The surface this binder covers is a helical patch at the C-terminal end of the target, a stretch of a flowering-plant protein annotated as a proteasome component Ecm29 N-terminal domain-containing protein. The patch mixes hydrophobic side chains with polar and charged ones, and a 65-residue minibinder lays two helices across it. The complexes described here are computer models, so every binding outcome is a prediction and none is a measurement.

The target: MADSSSSSAASTAVASSDSEREELLDRMLTRLALCDDSKLQPLLSKLLPLTISSLSSQSPAVRNKVLEILSHVNKRVKHQLEIGLPLLELWKLYSEANAAPMVRNFCIVYIEMAFERVHGKEKEDLVPLLVVNISKLPHQHQEIILRIATKA

The starting binder: MSLETYIAIREDLLKVLDDAVERYKEAKGNPRERRRLAKKIRMVLILLYRTFRTIKRKARARAAA

In silico complex, binder last:
């Protein structure tokens, strides 16, 4: 006897979960738009890992909303290097054993941006963390990490 | 020097880096040794990055030929 009812329920749950994720991301985008620059760093510490981790979704609508949020983040912080980004939180997300390739690819980009905003002394202390398992990474990510680490 | 030679150099430098980072972790509580190892790590990272860039240039030149 085939379990077609279980298949239907799973499909419905995925669609509902993606809709809830999309609405969560809409609220985050609104928070970003209303957030004063002086309060932006604490918001981004929560927003960036959540937004990037949502790229594991198979929903094009969720993925498109993520890209919209990231575009706004980039514009907001582009010329304000004093606004820190959540490097350690992003590194934790990047380092998860089962992270989707797209999540890792976006994490490494924002890790580079975050590193550029770290104070010089702190950069030196972070380098061993970034390179501890570098030999096990894809060559493309190895090159990016080397670019980051040699700027310290 | 050939593309294959630079690839071998990259692999050797990765091994040197792994060892230096492990020694850095083992030197916790010894700030003098950590500073020494941090300088070594920095030098290896510079050499490794230059090697990556050279491999990229030679690979692109080979593909274009």
């Amino acid at each position: 006897m085939a379990d077609s009812s279980s298949s239907s329920a799973a499909s419905t749950a995925v669609a509902s979960s993606d809709s809830e994720r999309e609405e969560l991301l809409d609220r985050m985008l609104t928070r970003l738009a209303l957030c004063d620059d002086s309060k932006l760093q604490p918001l981004l510490s929560k927003l960036l890992p959540l937004t990037i981790s949502s790229l594991s979704s198979q929903s094009p609508a969720v993925r498109n909303k993520v890209l919209e949020i990231l575009s706004h983040v980039n514009k907001r912080v582009k010329h304000q290097l004093e606004i820190g980004l959540p490097l350690l939180e992003l590194w934790k997300l990047y380092s998860e054993a089962n992270a989707a390739p797209m999540v890792r690819n976006f994490c490494i980009v924002y890790i580079e941006m975050a590193f550029e905003r770290v104070h010089g002394k702190e950069k030196e202390d972070l380098v061993p963390l970034l390179v501890v398992n570098i030999s096990k990474l894809p060559h493309q990510h190895q090159e990016i990490i080397l670019r980051i680490a040699t700027k310290a | 020097m050939s593309l294959e030679t630079y690839i071998a150099i990259r692999e050797d430098l990765l091994k040197v880096l792994d060892d230096a980072v492990e020694r850095y972790k083992e030197a916790k509580g010894n700030p003098r040794e950590r500073r020494r190892l941090a300088k070594k790590i920095r030098m290896v990272l510079i050499l490794l990055y230059r090697t990556f860039r050279t491999i990229k240039r030679k690979a692109r030149a080979r593909a274009a030929a």

The binder's first helix runs along target residues P128, V131, V132, S135 and H139. Its second covers Q142, E143, L146, R147 and T150 and reaches A152. Throughout, residues numbered above 100 are the target's and the rest are the binder's. Each mutant is built on and compared with the parent, the best design up to that point.

What happens to binding when the binder carries D18E/V21A/Y24W? It is predicted to improve. All three substitutions sit on the first helix. D18 has a hydrogen bond to S135, while the longer E18 keeps that bond, adds bonds to the backbone of I134 and S135, and lies along V132 through S135. The small A21 touches P128 as well as V132, and the broad ring of W24 extends from P128 to D125. The helix seems to settle in more closely, though the credit can't be divided from this mutant alone. It becomes the parent.

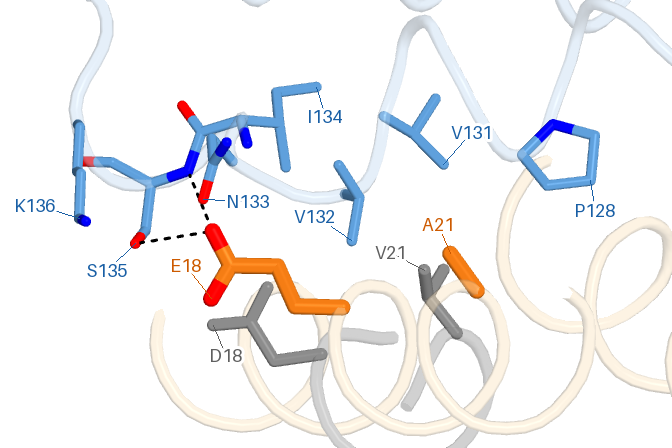
D18E and V21A beside target residues P128 and V131 through K136, with old side chains in gray, new ones in orange and the target's residues in blue. In every panel, a dashed line is a polar contact in that particular model; the discussion ignores those that don't recur across predictions.

Would E18D count as an affinity-maturing change? No, predicted affinity erodes badly. Aspartate has the same charge as glutamate but is one methylene shorter. It still touches S135, yet the hydrogen bonds to that residue and to the I134 backbone are gone. Since nothing else is substituted, reach looks like the deciding property.

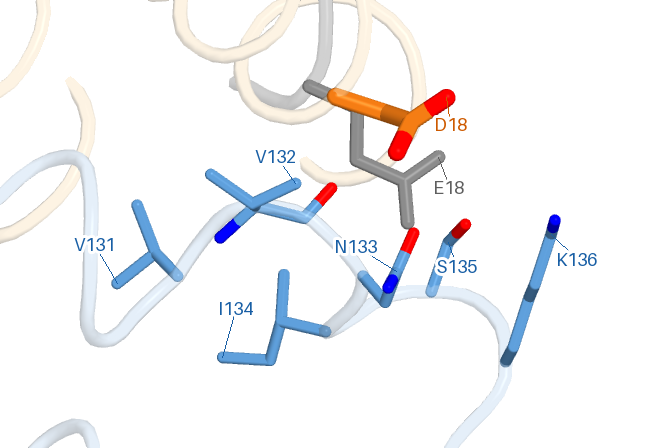
E18D next to target residues V131 through K136.

Is E18D/L48I expected to gain or lose affinity? It is predicted to lose a great deal. The shorter acid is now paired with a beta-branched residue on the second helix, where L48 rests against the target's L146. The model can't place this binder reliably, so there are no new contacts to read. E18D is costly enough alone that the effect of L48I stays unknown.

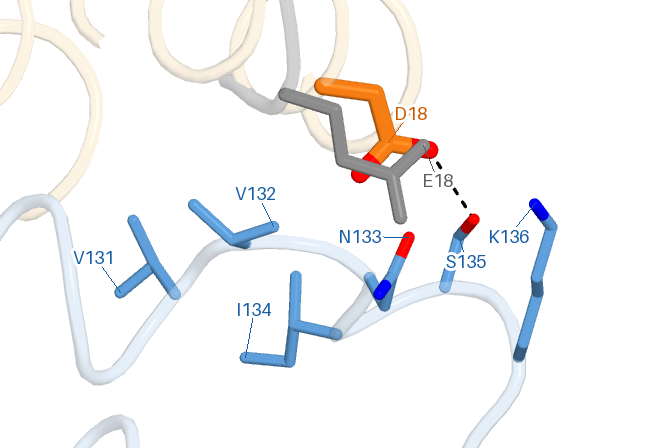
The E18D substitution of this mutant, with target residues V131 through K136.

Does E18F/E22Q make the binder stickier? No, it is expected to be much less sticky. F18 leans on V132, but its ring can't accept the hydrogen bonds that glutamate makes at I134 and S135. Q22 meets V132 more fully than E22, which only grazes it. That added contact appears to be poor compensation for the lost polar anchor.

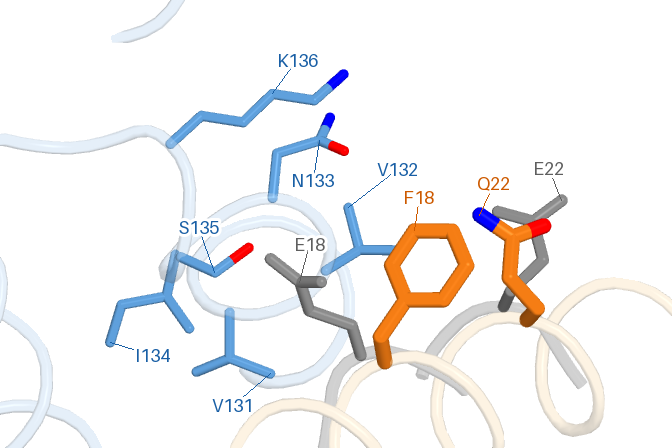
E18F and E22Q near target residues V132, I134 and S135.

Is L17M/E18A/K25R better, worse or a tie? Far worse, by the prediction. M17 keeps leucine's contact with V131 and adds I134, and R25 skims V132 just as K25 does. A18, however, gives up glutamate's hydrogen bonds and only brushes V132. That loss is the likeliest cause, and it may hide whatever the other substitutions do.

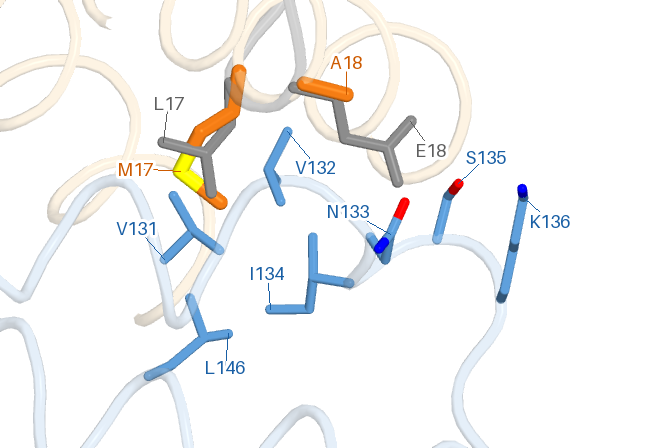
E18A and L17M with target residues V131 through K136 and L146.

How does binding respond to E18Y/K56Y? It is predicted to deteriorate sharply. In the parent, E18 holds the I134 and S135 backbone, and K56 on the second helix forms a salt bridge with E143. Tyrosine removes the charge at both places. No trustworthy arrangement of the complex emerges, so the damage can't be traced to either site.

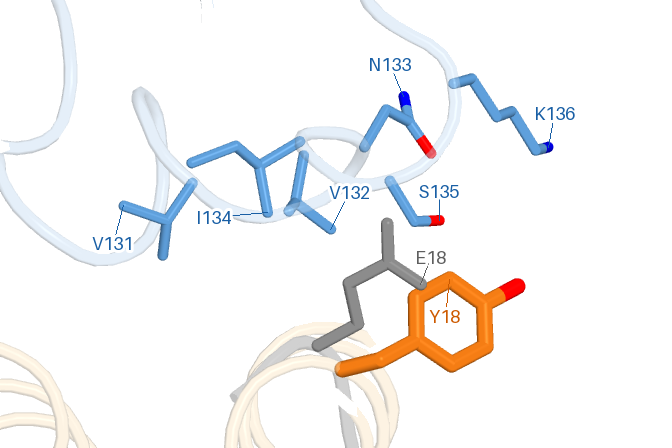
E18Y beside target residues V131 through K136.

Does L14K mature affinity? Yes, the predicted gain is large. L14, on the first helix, makes a hydrophobic contact with I134. Lysine keeps that contact and adds a hydrogen bond to Q142, though the binder's R10 lets go of H139. A slim carbon stem with an amino tip plausibly suits a spot where a greasy residue neighbors a polar one. K14 joins the parent.

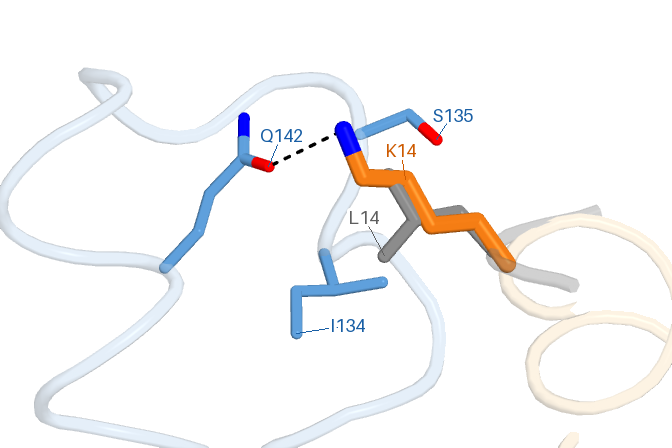
L14K with target residues I134, S135 and Q142.

Should I46M/L48Q/K56P gain or lose affinity? It is expected to lose heavily. On the second helix, M46 just reaches T150 from a position that had no steady contact, and polar Q48 keeps little of leucine's hold on L146. P56 drops the salt bridge to E143 and may distort the helix, as prolines often do. R10 picks up E143, but Y49 leaves L146 and R147, and L17 leaves V131. Several of these losses could contribute.

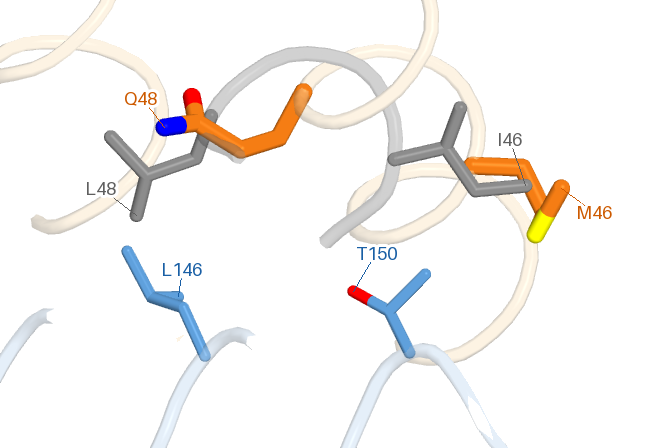
L48Q and I46M near target residues L146 and T150.

Is the binder stickier with E18I/L48V/F52I? No, it is predicted to be far less sticky. Isoleucine can't make the side-chain hydrogen bonds of E18. Valine shortens the residue facing L146, and I52 replaces a ring that spans Q142, E143 and L146. Both helices probably suffer, but the modeled placement is too uncertain to show how.

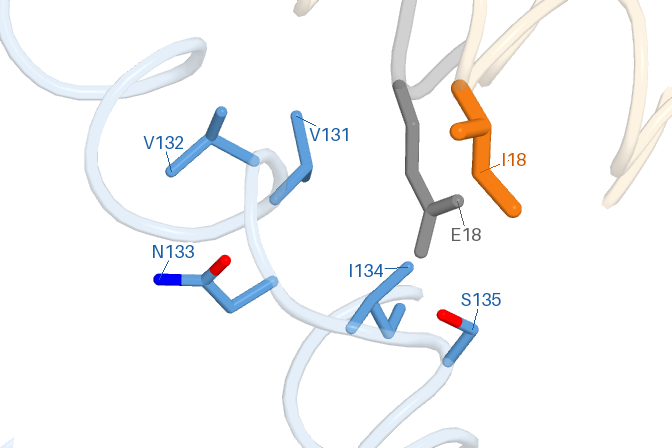
E18I next to target residues V131 through S135.

Where does W24F/I46M/L48M land: better, worse or tied? Much worse in the models. F24 still touches D125 and P128, M48 still touches L146, and M46 adds T150, so the substituted residues' own contacts don't explain the drop. Nearby, Y49 loses L146 and R147, and F52 loses Q142, which suggests that the second helix sits less well.

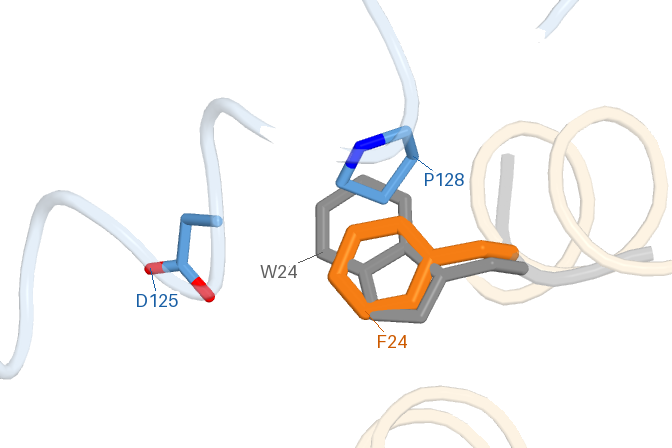
W24F against target residues D125 and P128.

What does L45M/L48F/F52N do to binding? It is expected to weaken it greatly. M45 spreads from leucine's partner A149 to V131 and L146, and F48 stays on L146. The small, polar N52 makes only glancing contact with E143 and L146 and none with Q142, while K14 slips off I134. Losing the aromatic cover at 52 is a reasonable suspect, though it isn't tested alone.

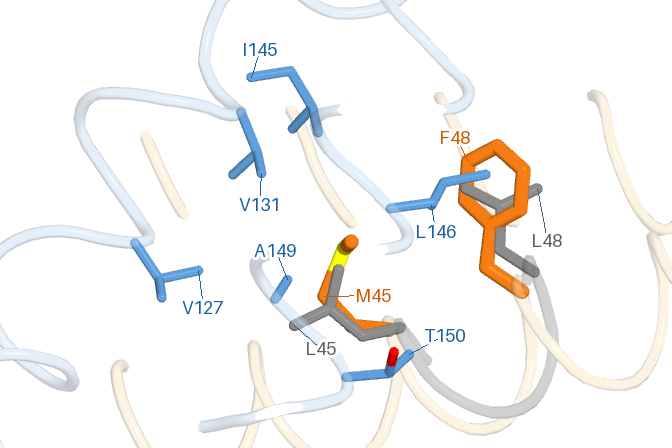
L45M and L48F among target residues V131, L146, A149 and T150.

Would K14E/L17A/R53V be an affinity-maturing combination? No, computed affinity falls steeply. E14 touches S135 in place of I134 and has no bond to Q142. A17 seems too short to reach V131, and V53 removes a salt bridge that R53, on the second helix, makes with E143 in this parent. Each substitution gives something up, so the cost may well be shared.

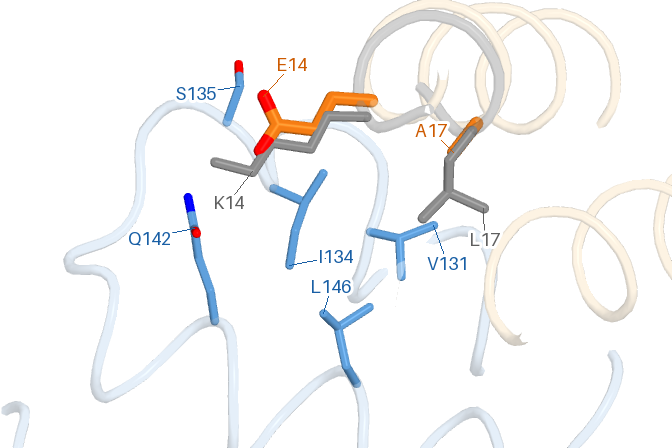
K14E and L17A with target residues V131, I134, S135 and Q142.

Does predicted affinity rise or fall with K14F? It is computed to fall a long way. The ring touches I134, S135 and Q142, but it can't donate lysine's hydrogen bond to Q142. On the other helix, Y49 loses L146, R147 and T150. A rigid, bulky group at 14 may both forfeit the bond and nudge the binder out of position.

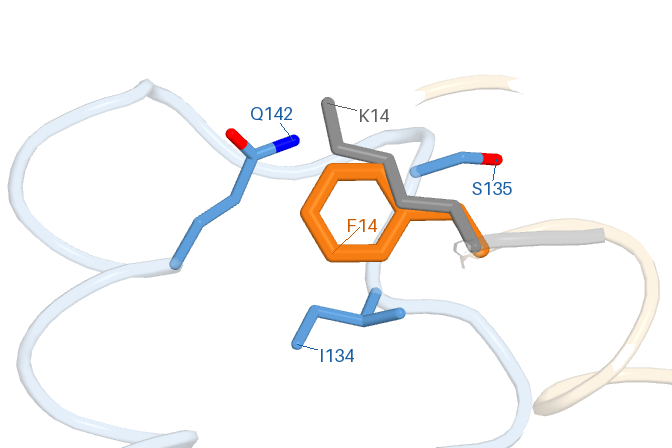
K14F beside target residues I134, S135 and Q142.

Does E22R/L45V give a stickier binder? Yes, it is predicted to be stickier. R22 only skims V132, as E22 does, although it reverses the charge at that edge. The more compact V45 touches T150 as well as A149, and Y49 adds E143 to its contacts. Valine may let the second helix seat more snugly, but the charge change could also matter. Both substitutions pass into the parent.

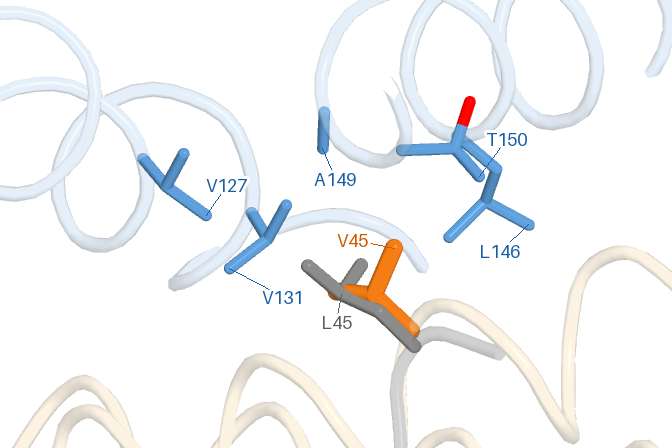
L45V near target residues L146, A149 and T150.

Is A21V/V45A a win, a loss or a tie? A large predicted loss. V21 keeps V132 but loses P128, and A45 gives up T150 and merely grazes L146 and A149. The binder's K39 and R42 gain contact with E124, while E18 loses its bond to the I134 backbone and K14 leaves I134. Adding bulk under one helix and removing it under the other may tilt the binder.

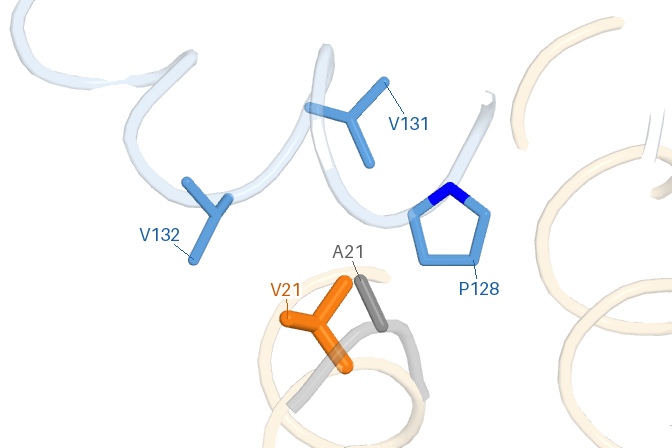
A21V facing target residues P128, V131 and V132.

What becomes of binding with K14Y/R22Y/V45L? It is predicted to get much weaker. Y14 touches I134 and S135 and still hydrogen bonds to Q142, so that bond alone is evidently not enough. Y22 remains marginal at V132, and L45 keeps A149 but loses T150. Y49 also leaves E143 and L146, and the binder's I41 leaves P128. As with phenylalanine, a ring at 14 may displace the second helix, though the other substitutions cloud the picture.

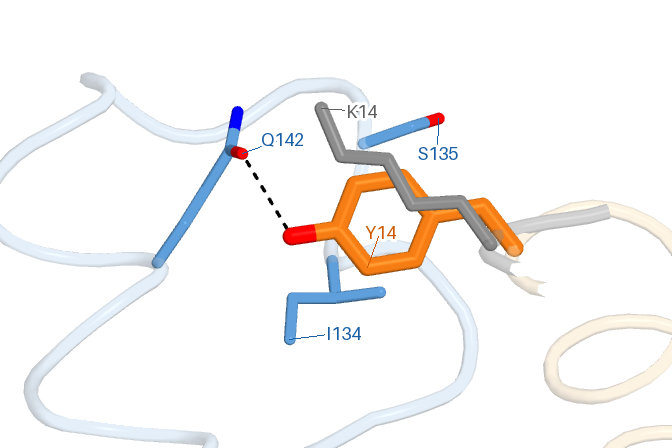
K14Y with target residues I134, S135 and Q142.

The best design overall is the E22R/L45V mutant, which differs from the start by L14K/D18E/V21A/E22R/Y24W/L45V. It is predicted to bind far better than the starting binder, and its interface is modeled with confidence.

Its sequence: MSLETYIAIREDLKKVLEDAARRWKEAKGNPRERRRLAKKIRMVVILLYRTFRTIKRKARARAAA

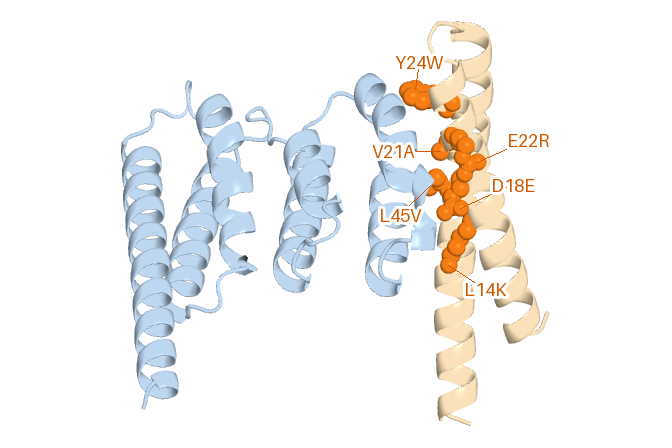
The whole final complex, with the target in pale blue, the binder in pale orange and the side chains that differ from the start as orange spheres.

On the first helix, the predictions favor two long, charged side chains, and single substitutions support both. Position 18 wants glutamate, which reaches S135 and the backbone of I134 and S135. Even aspartate falls short, and no mutant with alanine, isoleucine or an aromatic there holds up. Position 14 wants lysine, lying against I134 and bonding to Q142, in preference to leucine or a ring. Around them, the favored design has L17 on V131, a small A21 against P128 and V132, and a broad W24 over D125 and P128.

On the second helix, the evidence comes from combined substitutions and is less certain. The models favor a compact V45 at A149 and T150, with L48, Y49 and F52 covering L146 and its neighbors. R42 bonds to the A152 backbone, and K56 pairs with E143. The predictions argue against polar residues at 48 or 52, proline at 56, and bulk that wins local contacts while Y49 comes away from the target.